# A nanobody against the loops of a viral glutaredoxin

The surface covered by this nanobody was a patch of loops on a viral glutaredoxin, together with short stretches of strand and a little helix. It offered aromatic rings, exposed backbone and scattered charges. All structures and binding effects described here were computed, and none was measured.

Target sequence: MKIEIYGIPEELFKCPGCIAAVDFCKSYSFDYEFIPVLIKDESPIGFRYDIERIDECKTRANKDTRPRQYPQIFVDDKWIGGYQTFKEKYEAGEL

Starting nanobody: QGQLVESGGGLVQPGGSLRLSCADAGDTSGLFLLAWYRQAPGKERELVARISSSGYPYYADFVKGRFTISRDNAKSTLYLQMNSLKPEDTAMYYCARIEVDLEAFGFTVYWGQGTRVTVSA

Residues are numbered sequentially along each chain, not by an antibody scheme. Each mutant was compared with the parent sequence, meaning the best design up to that point.

## CDR3 and its neighboring loops

The CDR3 replacement L102I was predicted to be neutral, so the parent sequence stayed. Leu102 had rested against the target's Tyr49 and Tyr70. The isoleucine mutant could not be placed reliably, leaving its contacts unknown.

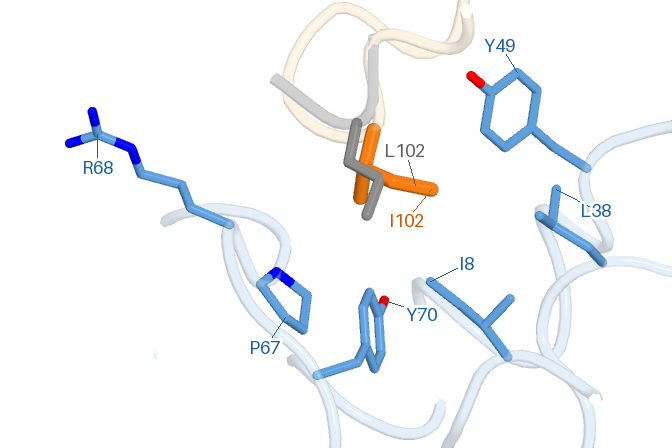
L102I near target Tyr49 and Tyr70, with the old side chain gray, the new one orange and target residues blue. Throughout, dashed lines are the polar contacts of just the one model drawn; the discussion ignores those that don't recur across predictions.

With L31M in CDR1 and Y58D in CDR2, predicted affinity rose, and both were carried forward. Met31 kept leucine's contact with target Phe13 and also reached Ile8. Tyr58 had lacked a steady partner, whereas Asp58 formed a salt bridge with target Lys40. Either the longer reach or the charge pair could explain the gain.

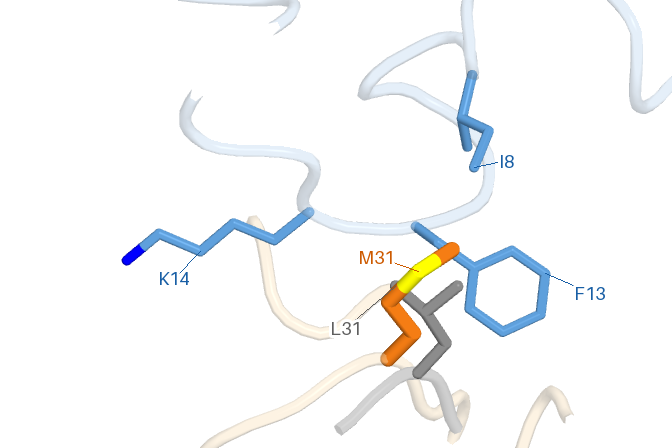
L31M beside target Ile8, Phe13 and Lys14.

L102V was computed to be unfavorable and was dropped. In this parent sequence, Leu102 touched target Ile8, Tyr49 and Tyr70, of which valine kept only Tyr70. Since isoleucine had been tolerated, the likely problem was valine's smaller size rather than its branching.

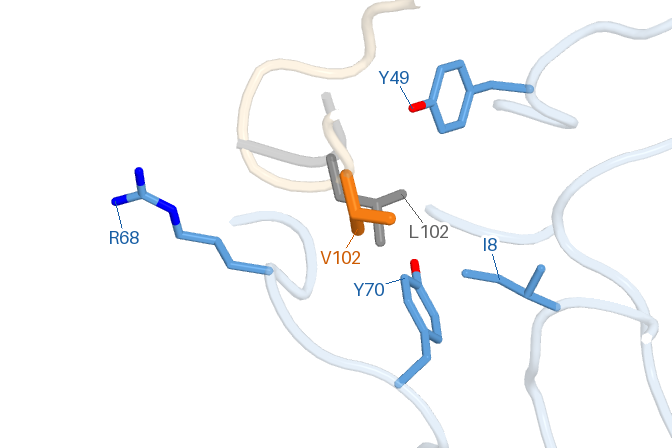
L102V among target Ile8, Tyr49 and Tyr70.

Pairing R50K in CDR2 with D101S in CDR3 was predicted to be deleterious, and neither was kept. Arg50 had lain against target Gly46 and hydrogen-bonded to its backbone, while the shorter lysine only grazed that loop. Ser101 preserved the backbone hydrogen bond to target Tyr49. This suggested a cost at position 50, though the replacements were not separated.

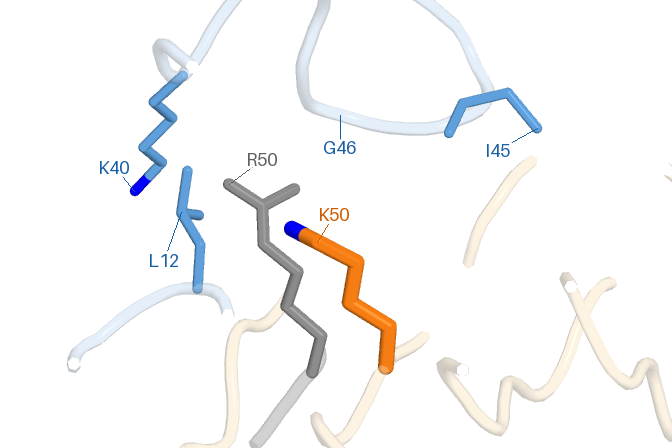
R50K near target Lys40, Ile45 and Gly46.

## CDR3 along the target's tyrosines

F105Y was predicted to be beneficial and entered the parent sequence. Phe105 had sat among target Tyr49, Ile54, Arg66 and Arg68. Tyrosine gave up Arg68 but added packing and hydrogen bonds with target Tyr70 and the Pro67 backbone. Its hydroxyl apparently found polar partners while the ring stayed seated, outweighing a lost backbone hydrogen bond from binder Asp101.

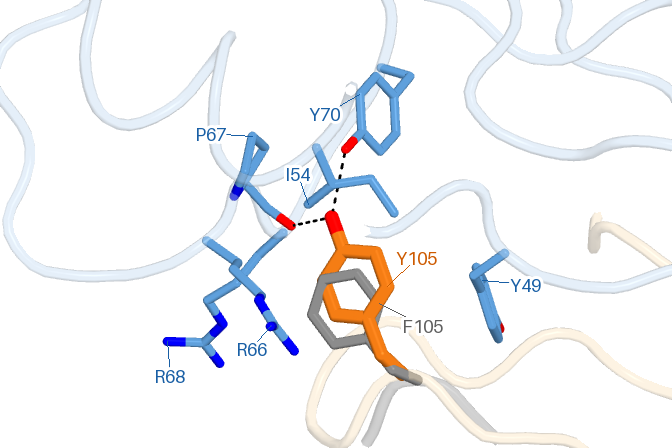
F105Y among target Tyr49, Ile54, Pro67 and Tyr70.

When R50I was combined with Y105W, predicted affinity fell sharply, and the mutant was discarded. Its modelled structure was too uncertain to interpret. Tryptophan is bulkier and lacks tyrosine's hydroxyl, and isoleucine may not have reached target Gly46 as arginine did, but both explanations were conjecture.

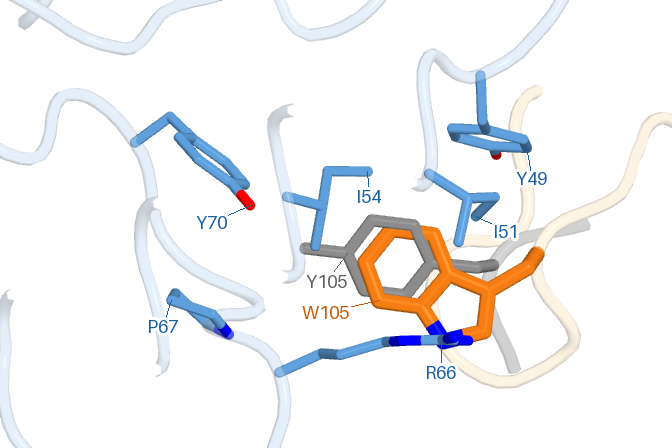
Y105W with target Tyr49, Arg66, Pro67 and Tyr70.

V100L left predicted affinity about the same and was not adopted. Val100 touched target Phe13, and leucine extended to Leu38 and Tyr49 as well. The wider contact brought no evident benefit.

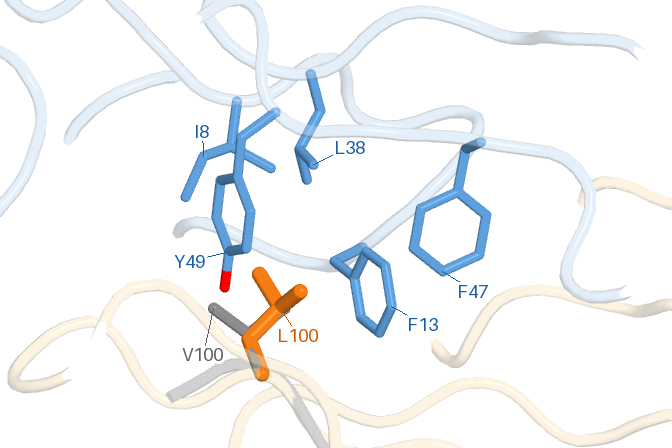
V100L beside target Phe13, Leu38 and Tyr49.

## The phenylalanine patch and its charged borders

In CDR1, L33S was computed to be favorable and was carried forward. Serine touched target Phe13 and Phe47, just as leucine had. Nearby, binder Arg50 gained contact with Phe47, while binder Ile98 lost its packing against target Ile45. A smaller residue may have let its neighbors settle differently, but the contacts gave no clear explanation.

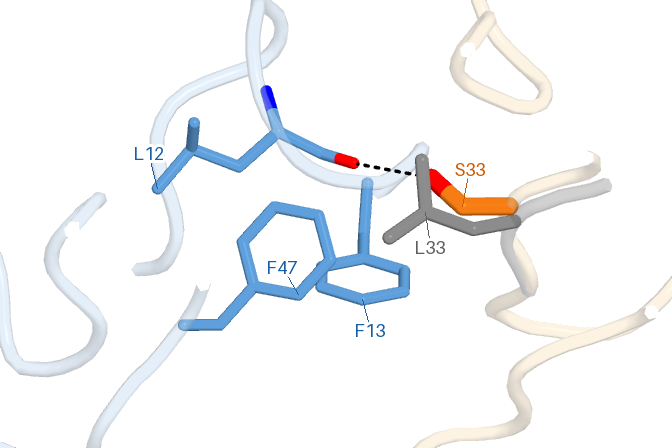
L33S next to target Phe13 and Phe47.

Predicted affinity fell for the CDR2 pair R50E and Y56F, so the parent sequence stood. Arg50 had been close to the like charge of target Lys40, and glutamate turned that into a salt bridge. Phe56 still lay against target Glu10 and Glu11 but lost tyrosine's hydrogen bond to Glu10. That loss may have dominated, or Glu50 may have competed with binder Asp58 for the lysine. An attractive new charge pair did not guarantee a better design.

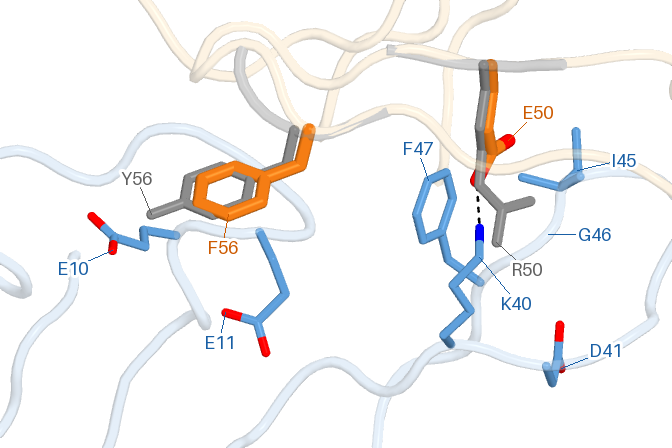
R50E and Y56F with target Glu10, Glu11, Lys40 and Phe47.

V100M was predicted to be neutral, and valine remained. Methionine reached beyond target Phe13 to Ile8, Leu38 and Tyr49. As with leucine, extra hydrophobic contact here seemed to add little.

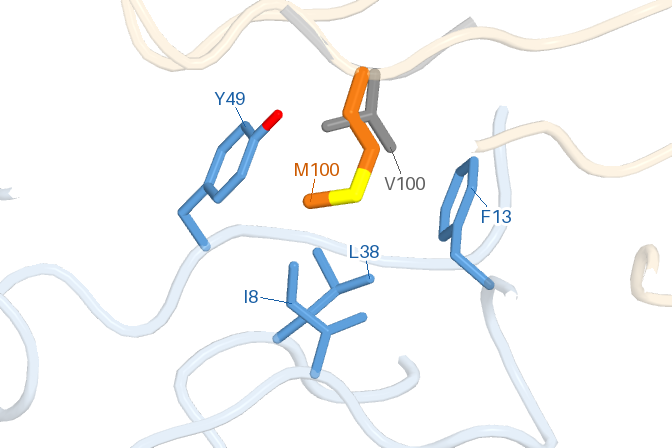
V100M among target Ile8, Phe13, Leu38 and Tyr49.

The CDR3 replacement E103D made no real difference to predicted affinity and was not kept. Both acids formed a salt bridge with target Arg68, whose flexible side chain could presumably accommodate either length.

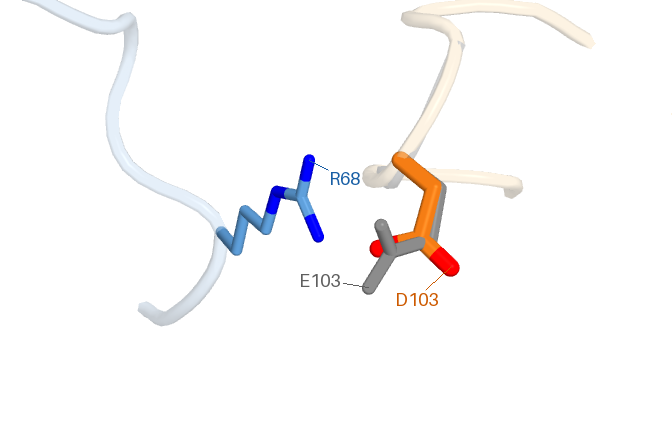
E103D facing target Arg68.

## The flanks of CDR3

Together, I98L and D101L were computed to be unfavorable and were set aside. Ile98 had only brushed target Phe13, Ile45 and Phe47, whereas leucine pressed against them. Position 101 had little contact with target Tyr49 before or after. These contacts did not explain the decline, which might have involved the shape of the loop.

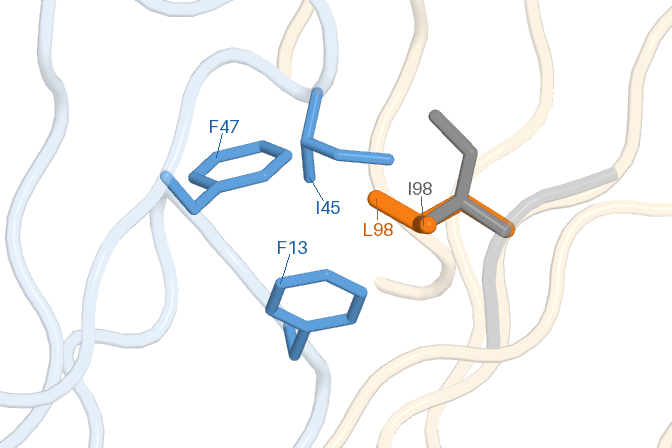
I98L near target Phe13, Ile45 and Phe47.

The mutant carrying Y56V and Y105L was predicted to be deleterious and went no further. Val56 kept target Glu11 but lost both packing and hydrogen bonding with Glu10. Leu105 retained target Tyr49, Ile54 and Arg66 but let go of Pro67 and Tyr70. Each replacement removed a ring and a hydroxyl, so either could have been responsible.

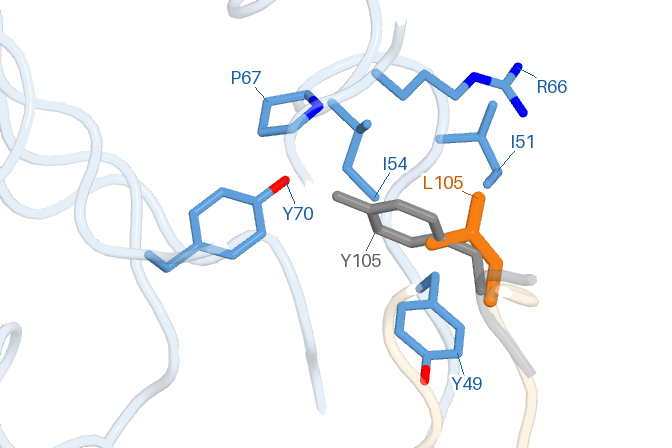
Y105L with target Tyr49, Ile54, Pro67 and Tyr70.

With Y105V alone, predicted affinity fell, and tyrosine stayed. Valine touched only target Tyr49 and Arg66, losing Ile54 and the hydrogen bonds to Pro67 and Tyr70. This single replacement supported the idea that the site rewarded both reach and a polar tip.

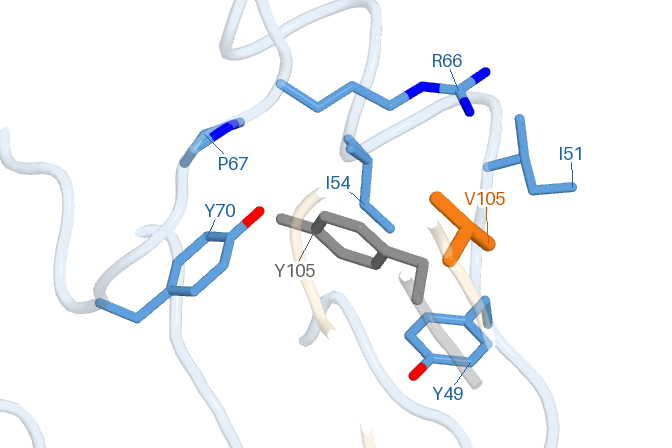
Y105V among target Tyr49, Ile54, Arg66 and Tyr70.

F107L was computed to be unfavorable and was rejected. Phe107 had spanned target Phe13, Leu38, Ile45, Phe47 and Tyr49, and leucine no longer reached Phe13 or Leu38. A broad ring probably covered this hydrophobic surface better than a smaller, branched chain.

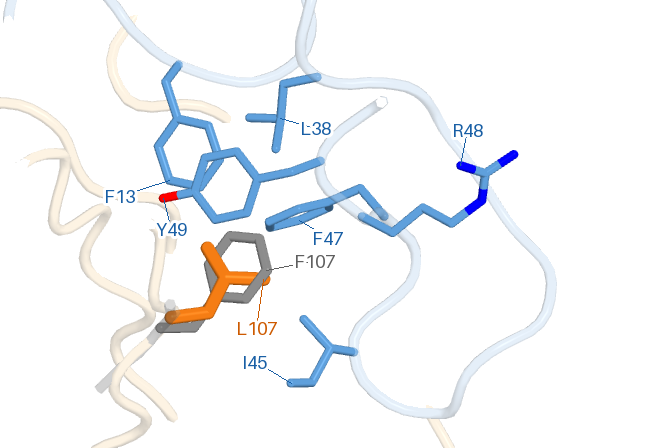
F107L against target Phe13, Leu38, Ile45, Phe47 and Tyr49.

## Around the target's Phe13 and Lys14

Predicted affinity rose with S53D in CDR2, which joined the parent sequence. Aspartate kept serine's hydrogen bond to the backbone of target Lys14 and added packing against Phe13 and Lys14. Its negative charge may also have suited the nearby lysine, although no salt bridge appeared.

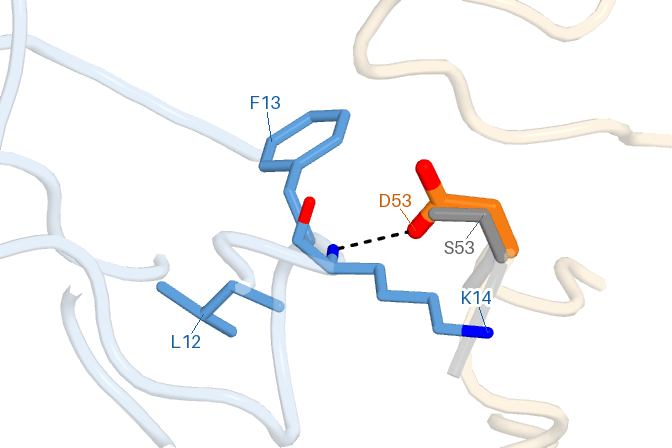
S53D beside target Leu12, Phe13 and Lys14.

F32M in CDR1 plus I98W in CDR3 was predicted to be strongly deleterious, and both were dropped. Position 32 made only glancing contact either way. Trp98 packed against target Phe13, Ile45 and Phe47, but binder Ser33, Asp53 and Phe107 each lost contact within that same patch. The large ring may have crowded them out, though Met32 could also have contributed.

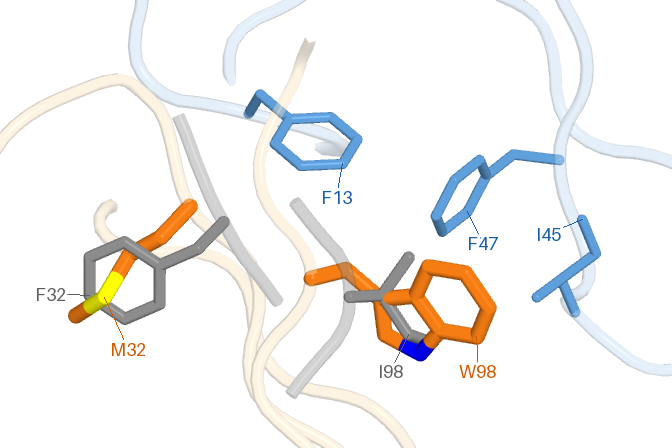
I98W and F32M with target Phe13, Ile45 and Phe47.

S33W was computed to be unfavorable, so serine was retained. Tryptophan kept target Phe13 and Phe47 and added packing and a backbone hydrogen bond at Leu12. However, binder Met31 lost touch with target Lys14 and Cys15. Since serine had also outdone leucine, bulk here probably hindered the surrounding fit.

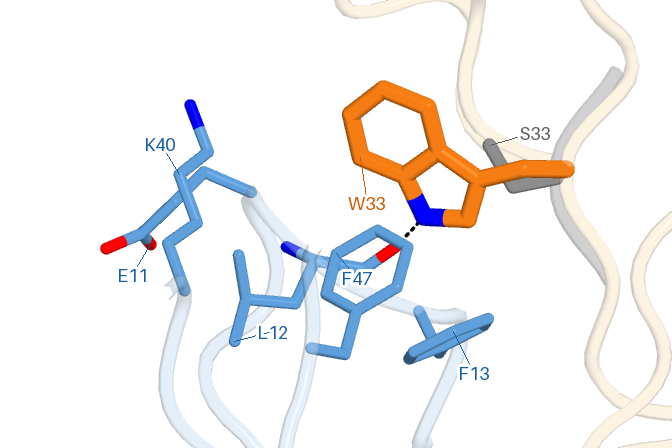
S33W near target Leu12, Phe13 and Phe47.

For I98E, predicted affinity fell steeply, and isoleucine stayed. Ile98 had lightly touched target Phe13 and Ile45, while glutamate grazed only Phe13, and binder Met31 and Ser33 both lost contacts. An unpaired charge beside a hydrophobic patch was a plausible cause. Even a residue with little direct contact could be hard to replace.

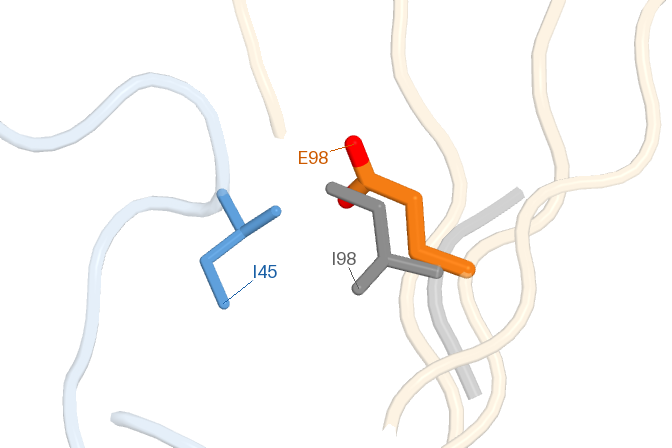
I98E near target Ile45.

## The interface as a whole

The best design combined L31M, L33S, S53D, Y58D and F105Y. Its predicted binding was far better than that of the starting nanobody, and its interface was modelled with confidence.

Final nanobody: QGQLVESGGGLVQPGGSLRLSCADAGDTSGMFSLAWYRQAPGKERELVARISDSGYPDYADFVKGRFTISRDNAKSTLYLQMNSLKPEDTAMYYCARIEVDLEAYGFTVYWGQGTRVTVSA

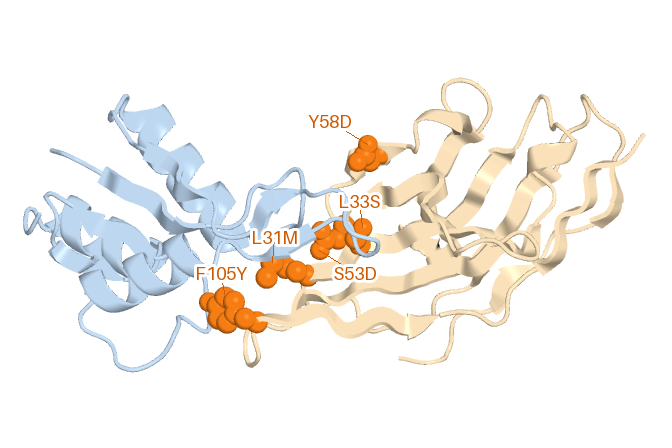
The whole final complex, with the target pale blue, the binder pale orange and side chains that differ from the start as orange spheres.

The predictions favored a binder anchored by CDR3 aromatics: tyrosine at 105, hydrogen-bonding to target Pro67 and Tyr70, and phenylalanine at 107, covering the surface around target Phe47. They also favored a leucine-sized residue at 102, a small serine at 33 and aspartate at 53. Met31 and Asp58 were favored as a pair. Arg50 and Tyr56 appeared worth keeping, although they were only ever replaced in double mutants. Position 100 accepted valine, leucine or methionine, and position 103 accepted either acid opposite target Arg68.

The predictions argued against shrinking binder positions 102, 105 or 107, adding bulk at 33, and placing a negative charge, or possibly a large ring, at 98. Around the target's Phe13 and Phe47, they seemed to favor side chains that left room for their neighbors over those that simply touched more of the surface.